# Fitting a minibinder to a strand and its neighboring loop

The surface covered by this 67-residue minibinder included an accessible beta strand, a glycine- and alanine-containing stretch leading into it, and a hydrophobic patch bordered by charged side chains. It belongs to a bacterial DUF5615 domain-containing protein. Nothing was measured in a lab: all structures and effects on binding were predicted by a model.

Target sequence: MDEEVILSHLEALAHSLGIKVRYEDLAGETAFSAGGLCRIKNQQVIIVNERAPVREKTRTLAKALSRFDLNQVYIRPALRDFLEEEREAEV

Starting binder: NPPADIFLPEPISEELAREIAARVKRERGITIVYDPEEVSFIVYSDEPPYRAAARALAEVNEVLAEQ

The two are predicted to dock like this:
């Protein structure tokens, strides 16, 4: 599955959970920073570094979304496999 | 105008939370306070809240990755 397709599916998953995905320029002098889950103006928002490669963007979304109970949400099988692999890689 | 919140993947000790807050203040000039009940940092800044949250989050994640 293409990384850009995975990214699109993760954005849709976030939307289905009522979570806004917002791209911000997090450029510092040294490194891409990972984004994360925030609450801003009483809205849950996943902040994603606009300058990050697509692979890092997908990892940011996957990590943020893995903190939610996804058992009650339909997730495409290929996307569920991706999320499970990401969780295992943390060990 | 409420502050922003940064959610953490898991609870951390009060000692680590203080160390992170001190580093974020030193490196980014942003004040954050740990809320153990929500497992989050509350972000206080004069910057627009999306920008402040993003900048604080970057430093928080960097410190956590060093653990």
């Amino acid at each position: 599955m293409d990384e850009e397709v995975i990214l699109s599916h993760l954005e849709a998953l976030a939307h289905s959970l009522g979570i806004k995905v917002r791209y911000e320029d997090l450029a510092g002098e040294t490194a891409f920073s990972a984004g994360g889950l925030c609450r801003i103006k009483n809205q849950q928002v996943i902040i994603v570094n606009e300058r990050a490669p697509v692979r890092e963007k997908t990892r940011t979304l996957a990590k943020a979304l893995s903190r939610f109970d996804l058992n009650q949400v339909y997730i495409r099988p290929a996307l569920r496999d991706f999320l499970e692999e990401e969780r295992e890689a943390e060990v | 105008n409420p502050p922003a919140d940064i959610f953490l993947p898991e609870p951390i000790s009060e000692e680590l939370a203080r160390e992170i807050a001190a580093r974020v203040k030193r490196e980014r000039g942003i004040t954050i306070v740990y809320d153990p009940e929500e497992v989050s940092f509350i972000v206080y800044s004069d910057e627009p809240p999306y920008r402040a949250a993003a900048r604080a989050l970057a430093e928080v994640n960097e410190v956590l990755a060093e653990q």

At the start, the binder's first strand paired with the backbone of target L37 and R39, while its second helix lay across target I40, I47 and G35. Each step mutated the template, meaning the best design so far, and only an improvement replaced it.

## The paired strand and the helix beside it

Step 1 made I6L in the first strand, where isoleucine grazed target L37 and C38. If tested, this variant should come out level with the template. Leucine settled against target C38 while binder P49 lost contact with target I40, perhaps an even trade.

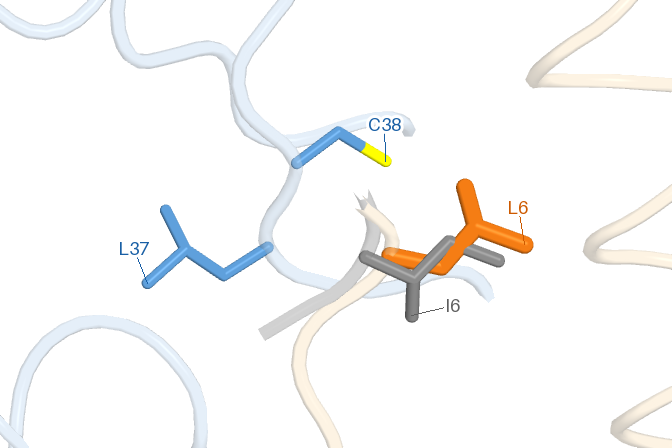
I6L near target L37 and C38, with the old side chain in gray, the new one in orange and target residues in blue. Only one of the repeated predictions is pictured each time, with dashes for its possible hydrogen bonds; the text goes by what most predictions agree on, which may be fewer bonds.

Step 2 combined L8E, P9E, A54Y and A58K. L8 had a backbone hydrogen bond to target R67, which P9 brushed; A54 rested on target I47, and A58 skimmed target S33 and A34. Our model estimated that the set diminished binding. Y54 reached target D25 and L26, and E9 and K58 formed salt bridges with target K63 and E29, respectively. However, E9 also sat near target E90, and that repulsion may have offset the gains.

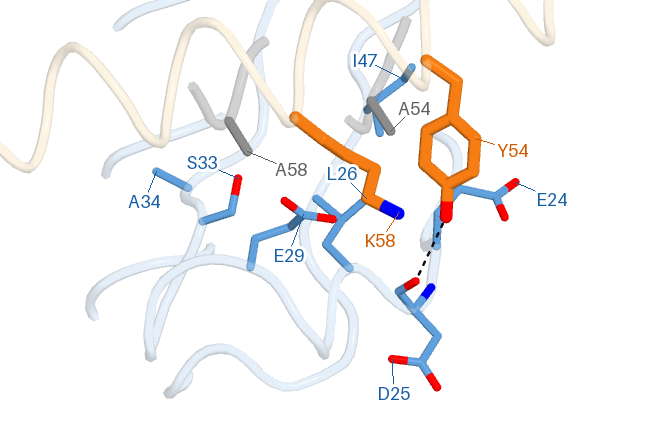
A54Y and A58K with target D25, L26, E29 and I47.

Step 3 made E38V in a binder loop, replacing a salt-bridge partner of target R39. Predicted target engagement was comparable to the template's. Valine found no lasting contact, suggesting that the bridge was dispensable, as solvent-exposed ones often are.

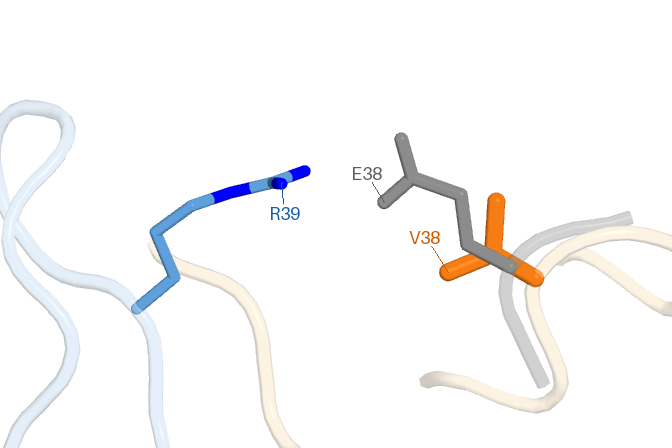
E38V beside target R39.

Step 4 combined P3S, D5S, E38I and L57F. P3 had brushed target R39, both acids had formed salt bridges with it, and L57 had covered target G35 and G36. The model said the interface would be about as strong as before. Both bridges disappeared, but S5 kept the backbone pairing and F57 reached target L37, so added packing may have compensated.

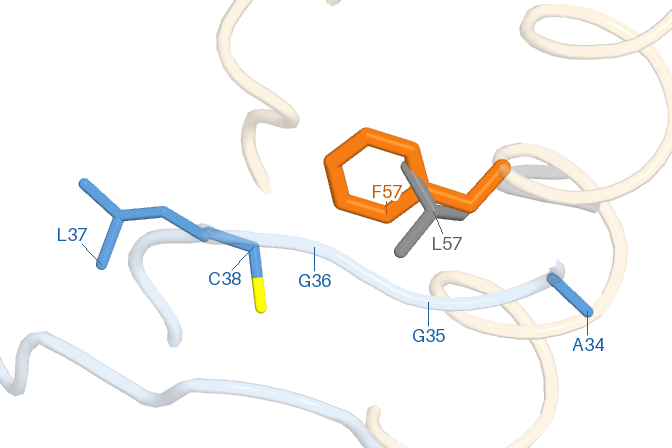
L57F against target G35, G36 and L37.

Step 5 brought I6K, F7D, L8W and L57D. F7 had lain against target L37, C38, R39 and R67, between the lightly touching I6 and backbone-bonded L8, while L57 covered the target's glycines. In a test, this variant should fall far behind the template. No reliable bound arrangement emerged. Putting aspartates at two hydrophobic contacts was a likely cause, since charges are costly to pull out of water.

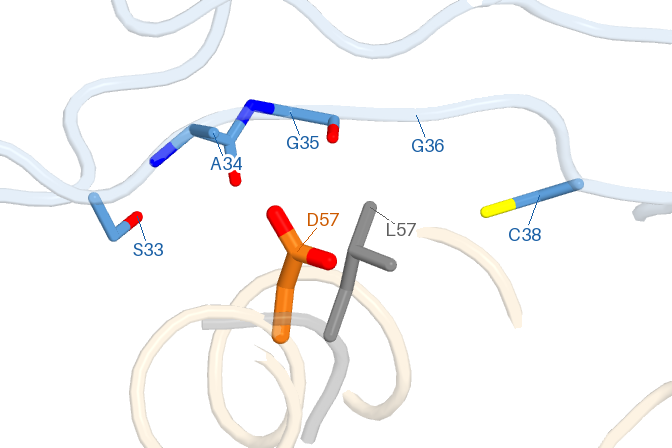
L57D overlaid on the earlier design's pose, near target G35, G36 and C38.

Step 6 joined E38V with Y50W and A53K. Besides the E38 bridge to target R39, this involved Y50's contacts with target R22, I40 and V45, and A53's with target I40. Our model estimated that binding dropped sharply. It could not place the binder with confidence. Since E38V alone had been neutral, the bulky tryptophan or charged lysine near target I40 was the likelier problem.

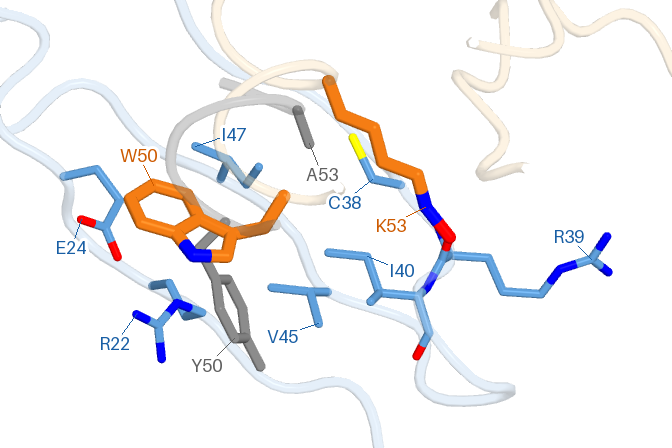
Y50W and A53K around target R22, I40, V45 and I47.

## The outer helix and the center of the interface

Step 7 made L16E in the binder's first helix, at a position with no stable target contact. Computed engagement stayed about the same. Glutamate also stayed clear of the target, probably explaining the indifference.

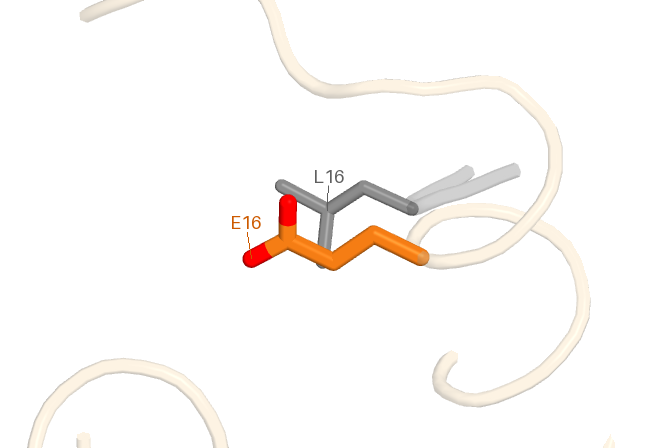
L16E, with no target residue close enough to draw.

Step 8 combined I6F, F7G, L8D and P49R. The three strand residues had faced target L37 through R39 and R67, and P49 had leaned on target I40 and K41. The model said the interface would be greatly weakened. It found no convincing complex. Glycine removes side-chain packing and tends to loosen strands, making F7G a plausible but unproven cause.

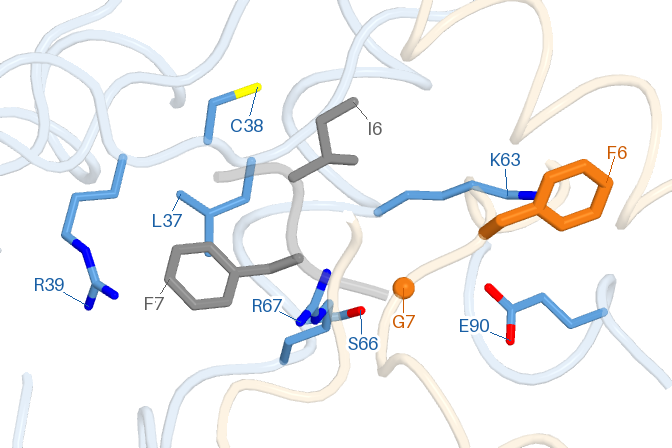
F7G and I6F overlaid on the earlier design's pose, near target L37, C38, R39 and R67.

Step 9 made F7L, A53L and A65R. F7 had spanned the target strand and R67, A53 had touched only target I40, and A65 had no regular partner. If tested, the trio should come out ahead, and it became the template. L53 spread across target C38, I40 and I47, while L7 lost target R67 and R65 merely grazed target F32. Fuller coverage of the hydrophobic patch seemed the best explanation, though A53L was not tried alone.

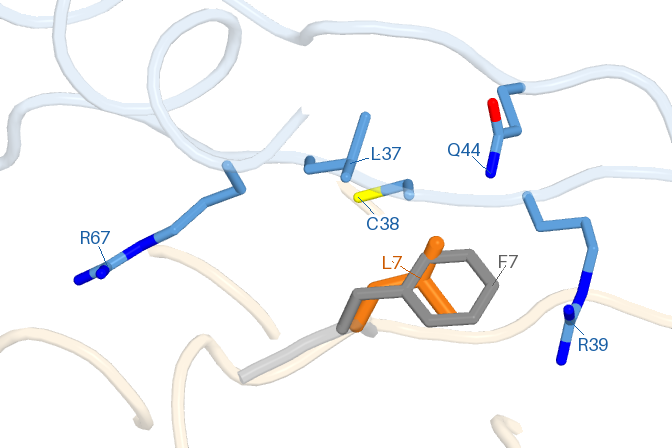
F7L among target L37, C38, R39 and R67.

Step 10 combined the reversal L7F with E14L, I42E and A54K. L7 lay on the target strand, binder E14 and I42 had no steady partners across the interface, and A54 now touched target E24 and L26. Our model estimated that binding rose, so all four were carried forward. F7 regained target R67, and K54 formed a salt bridge with target E24. The backbones of binder E38 and V39 also bonded to target R67, and Y50 to target R22, although E38 lost its salt bridge. Any of these gains could have contributed.

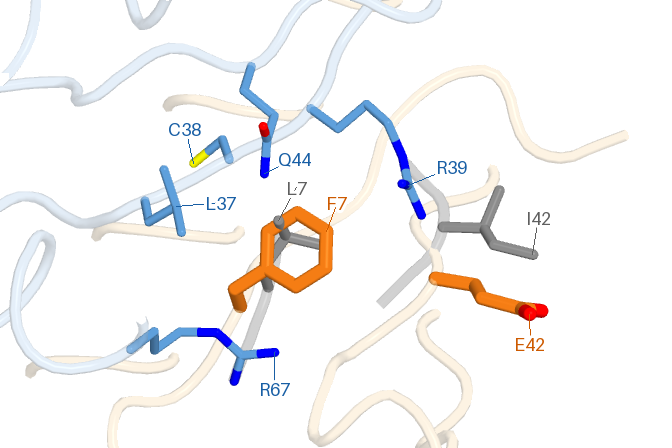
L7F and I42E with target L37, C38, R39 and R67.

## The binder's loops

Step 11 made P9A, where proline had skimmed target K63, S66 and R67. Predicted engagement was comparable to the template's. Alanine made no persistent contact, so those light touches probably mattered little.

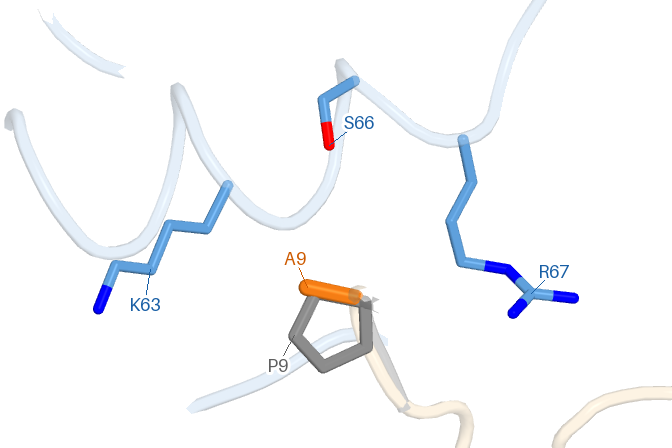
P9A near target K63, S66 and R67.

Step 12 made E38Q at a residue whose backbone now bonded to target R67. The model said the interface would keep its strength. Glutamine preserved that bond, presumably because it did not depend on the side chain's charge.

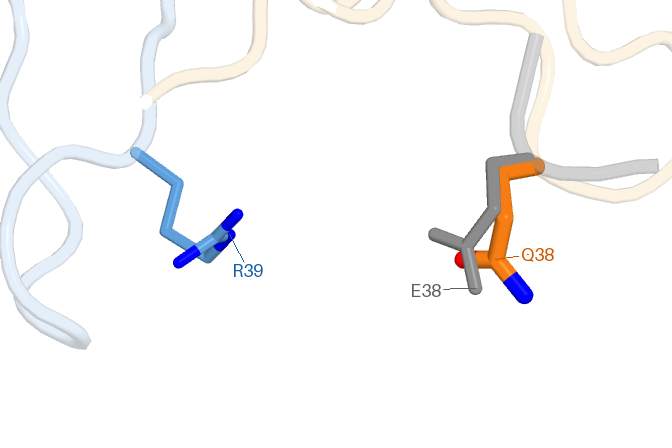
E38Q near target R39.

## Along the second helix and the strand's ends

Step 13 combined A4E, L57T and N61V. A4 had brushed target R39 and I40, L57 had nestled against target G35, C38 and I47, and N61 had hydrogen-bonded to the backbone of target A34 and G35. If tested, this design should trail the template by a wide margin. Its placement was too uncertain to read contacts from. Threonine and valine both suit helices poorly, and valine's side chain cannot hydrogen-bond, which may explain the loss.

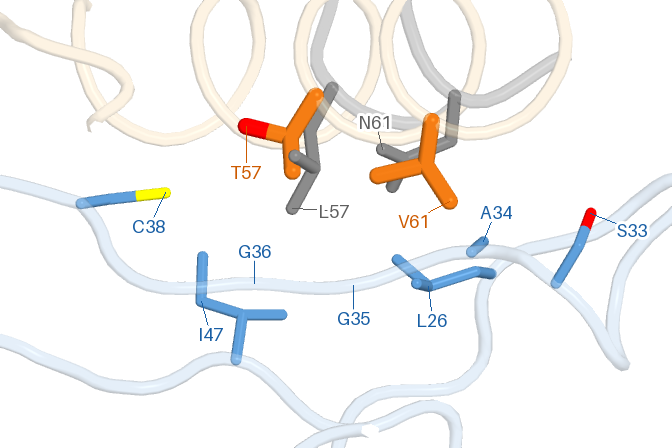
L57T and N61V with target A34, G35, C38 and I47.

Step 14 made P3Q, F7M and L53M. P3 had lightly touched target R39 through K41, F7 sat on the target strand and R67, and L53 covered the hydrophobic patch. Our model estimated essentially unchanged binding. Q3 paired with the backbone of target K41 and M53 kept leucine's partners, but M7 gave up target C38 and R39. Gains and losses may have canceled.

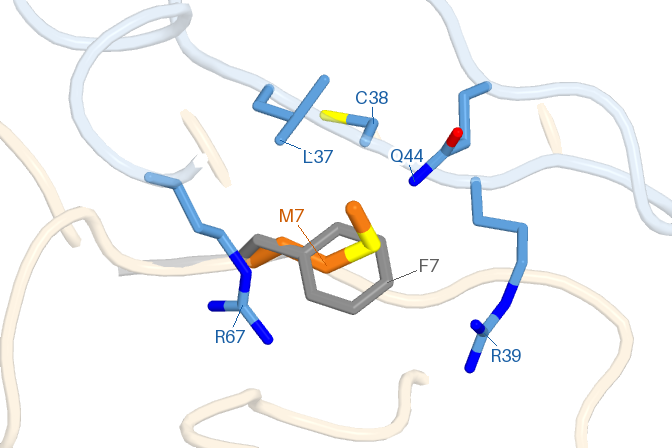
F7M beside target L37, C38, R39 and R67.

Step 15 made N61Y, replacing the asparagine bonded to the backbone of target A34 and G35. Predicted engagement improved, and the mutation entered the template. Tyrosine lay against both residues while keeping a hydrogen bond to G35. Such small residues leave their backbone accessible, which probably suited a flat ring. Elsewhere, binder P3 paired with target K41 and P9 met target K63, although binder E10 approached the like-charged target E90.

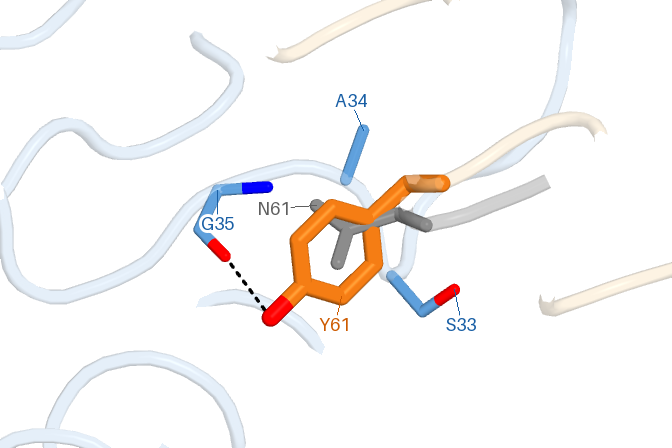
N61Y beside target S33, A34 and G35.

Step 16 combined P9T, E38F and A58S. P9 had rested on target K63, E38's backbone had bonded to target R67, and A58 now touched target L26. The model said the interface would weaken. T9 and F38 kept those contacts, but S58 left L26 and only grazed target A27, while binder P49 lost target I40. Reduced hydrophobic contact along the helix may have been responsible.

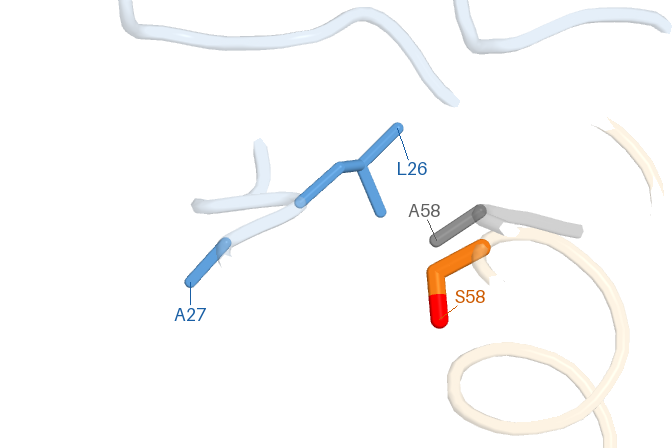
A58S near target L26 and A27.

## The whole interface

The best design came from step 15. It carried E14L, I42E, A53L, A54K, N61Y and A65R, and was predicted to bind far better than the starting binder, with a confidently modeled interface.

Final binder: NPPADIFLPEPISLELAREIAARVKRERGITIVYDPEEVSFEVYSDEPPYRALKRALAEVYEVLREQ

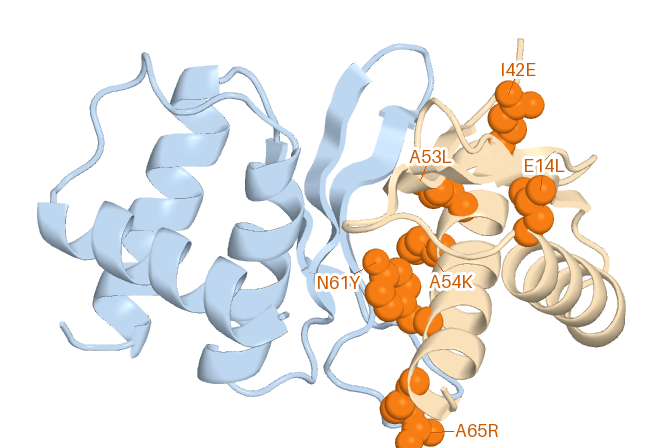
The final complex, with the target in pale blue, the binder in pale orange and side chains that differ from the start as orange spheres.

The predictions favored a binder whose backbone paired with target K41, R39 and L37 through positions 3, 5 and 7. Position 7 suited a sizable hydrophobic side chain: phenylalanine made the broadest contact, though leucine and methionine were tolerated alongside other mutations.

On the binder's helix, they favored leucine or methionine at 53 over target C38, I40 and I47, flanked by tyrosine at 50 and a large hydrophobic residue at 57. Lysine at 54 complemented target E24, and alanine at 58 fitted against target L26. Tyrosine at 61, over target A34 and G35, was the only gain traced to a single mutation. Binder positions 6, 9, 16 and 38 each accepted a lone substitution with little predicted effect.

The predictions argued against charge at binder positions 7, 53 or 57, glycine at 7, and short branched residues at 57 and 61. Each warning came from a group of mutations, but together they suggested keeping the center hydrophobic and leaving charges at the rim.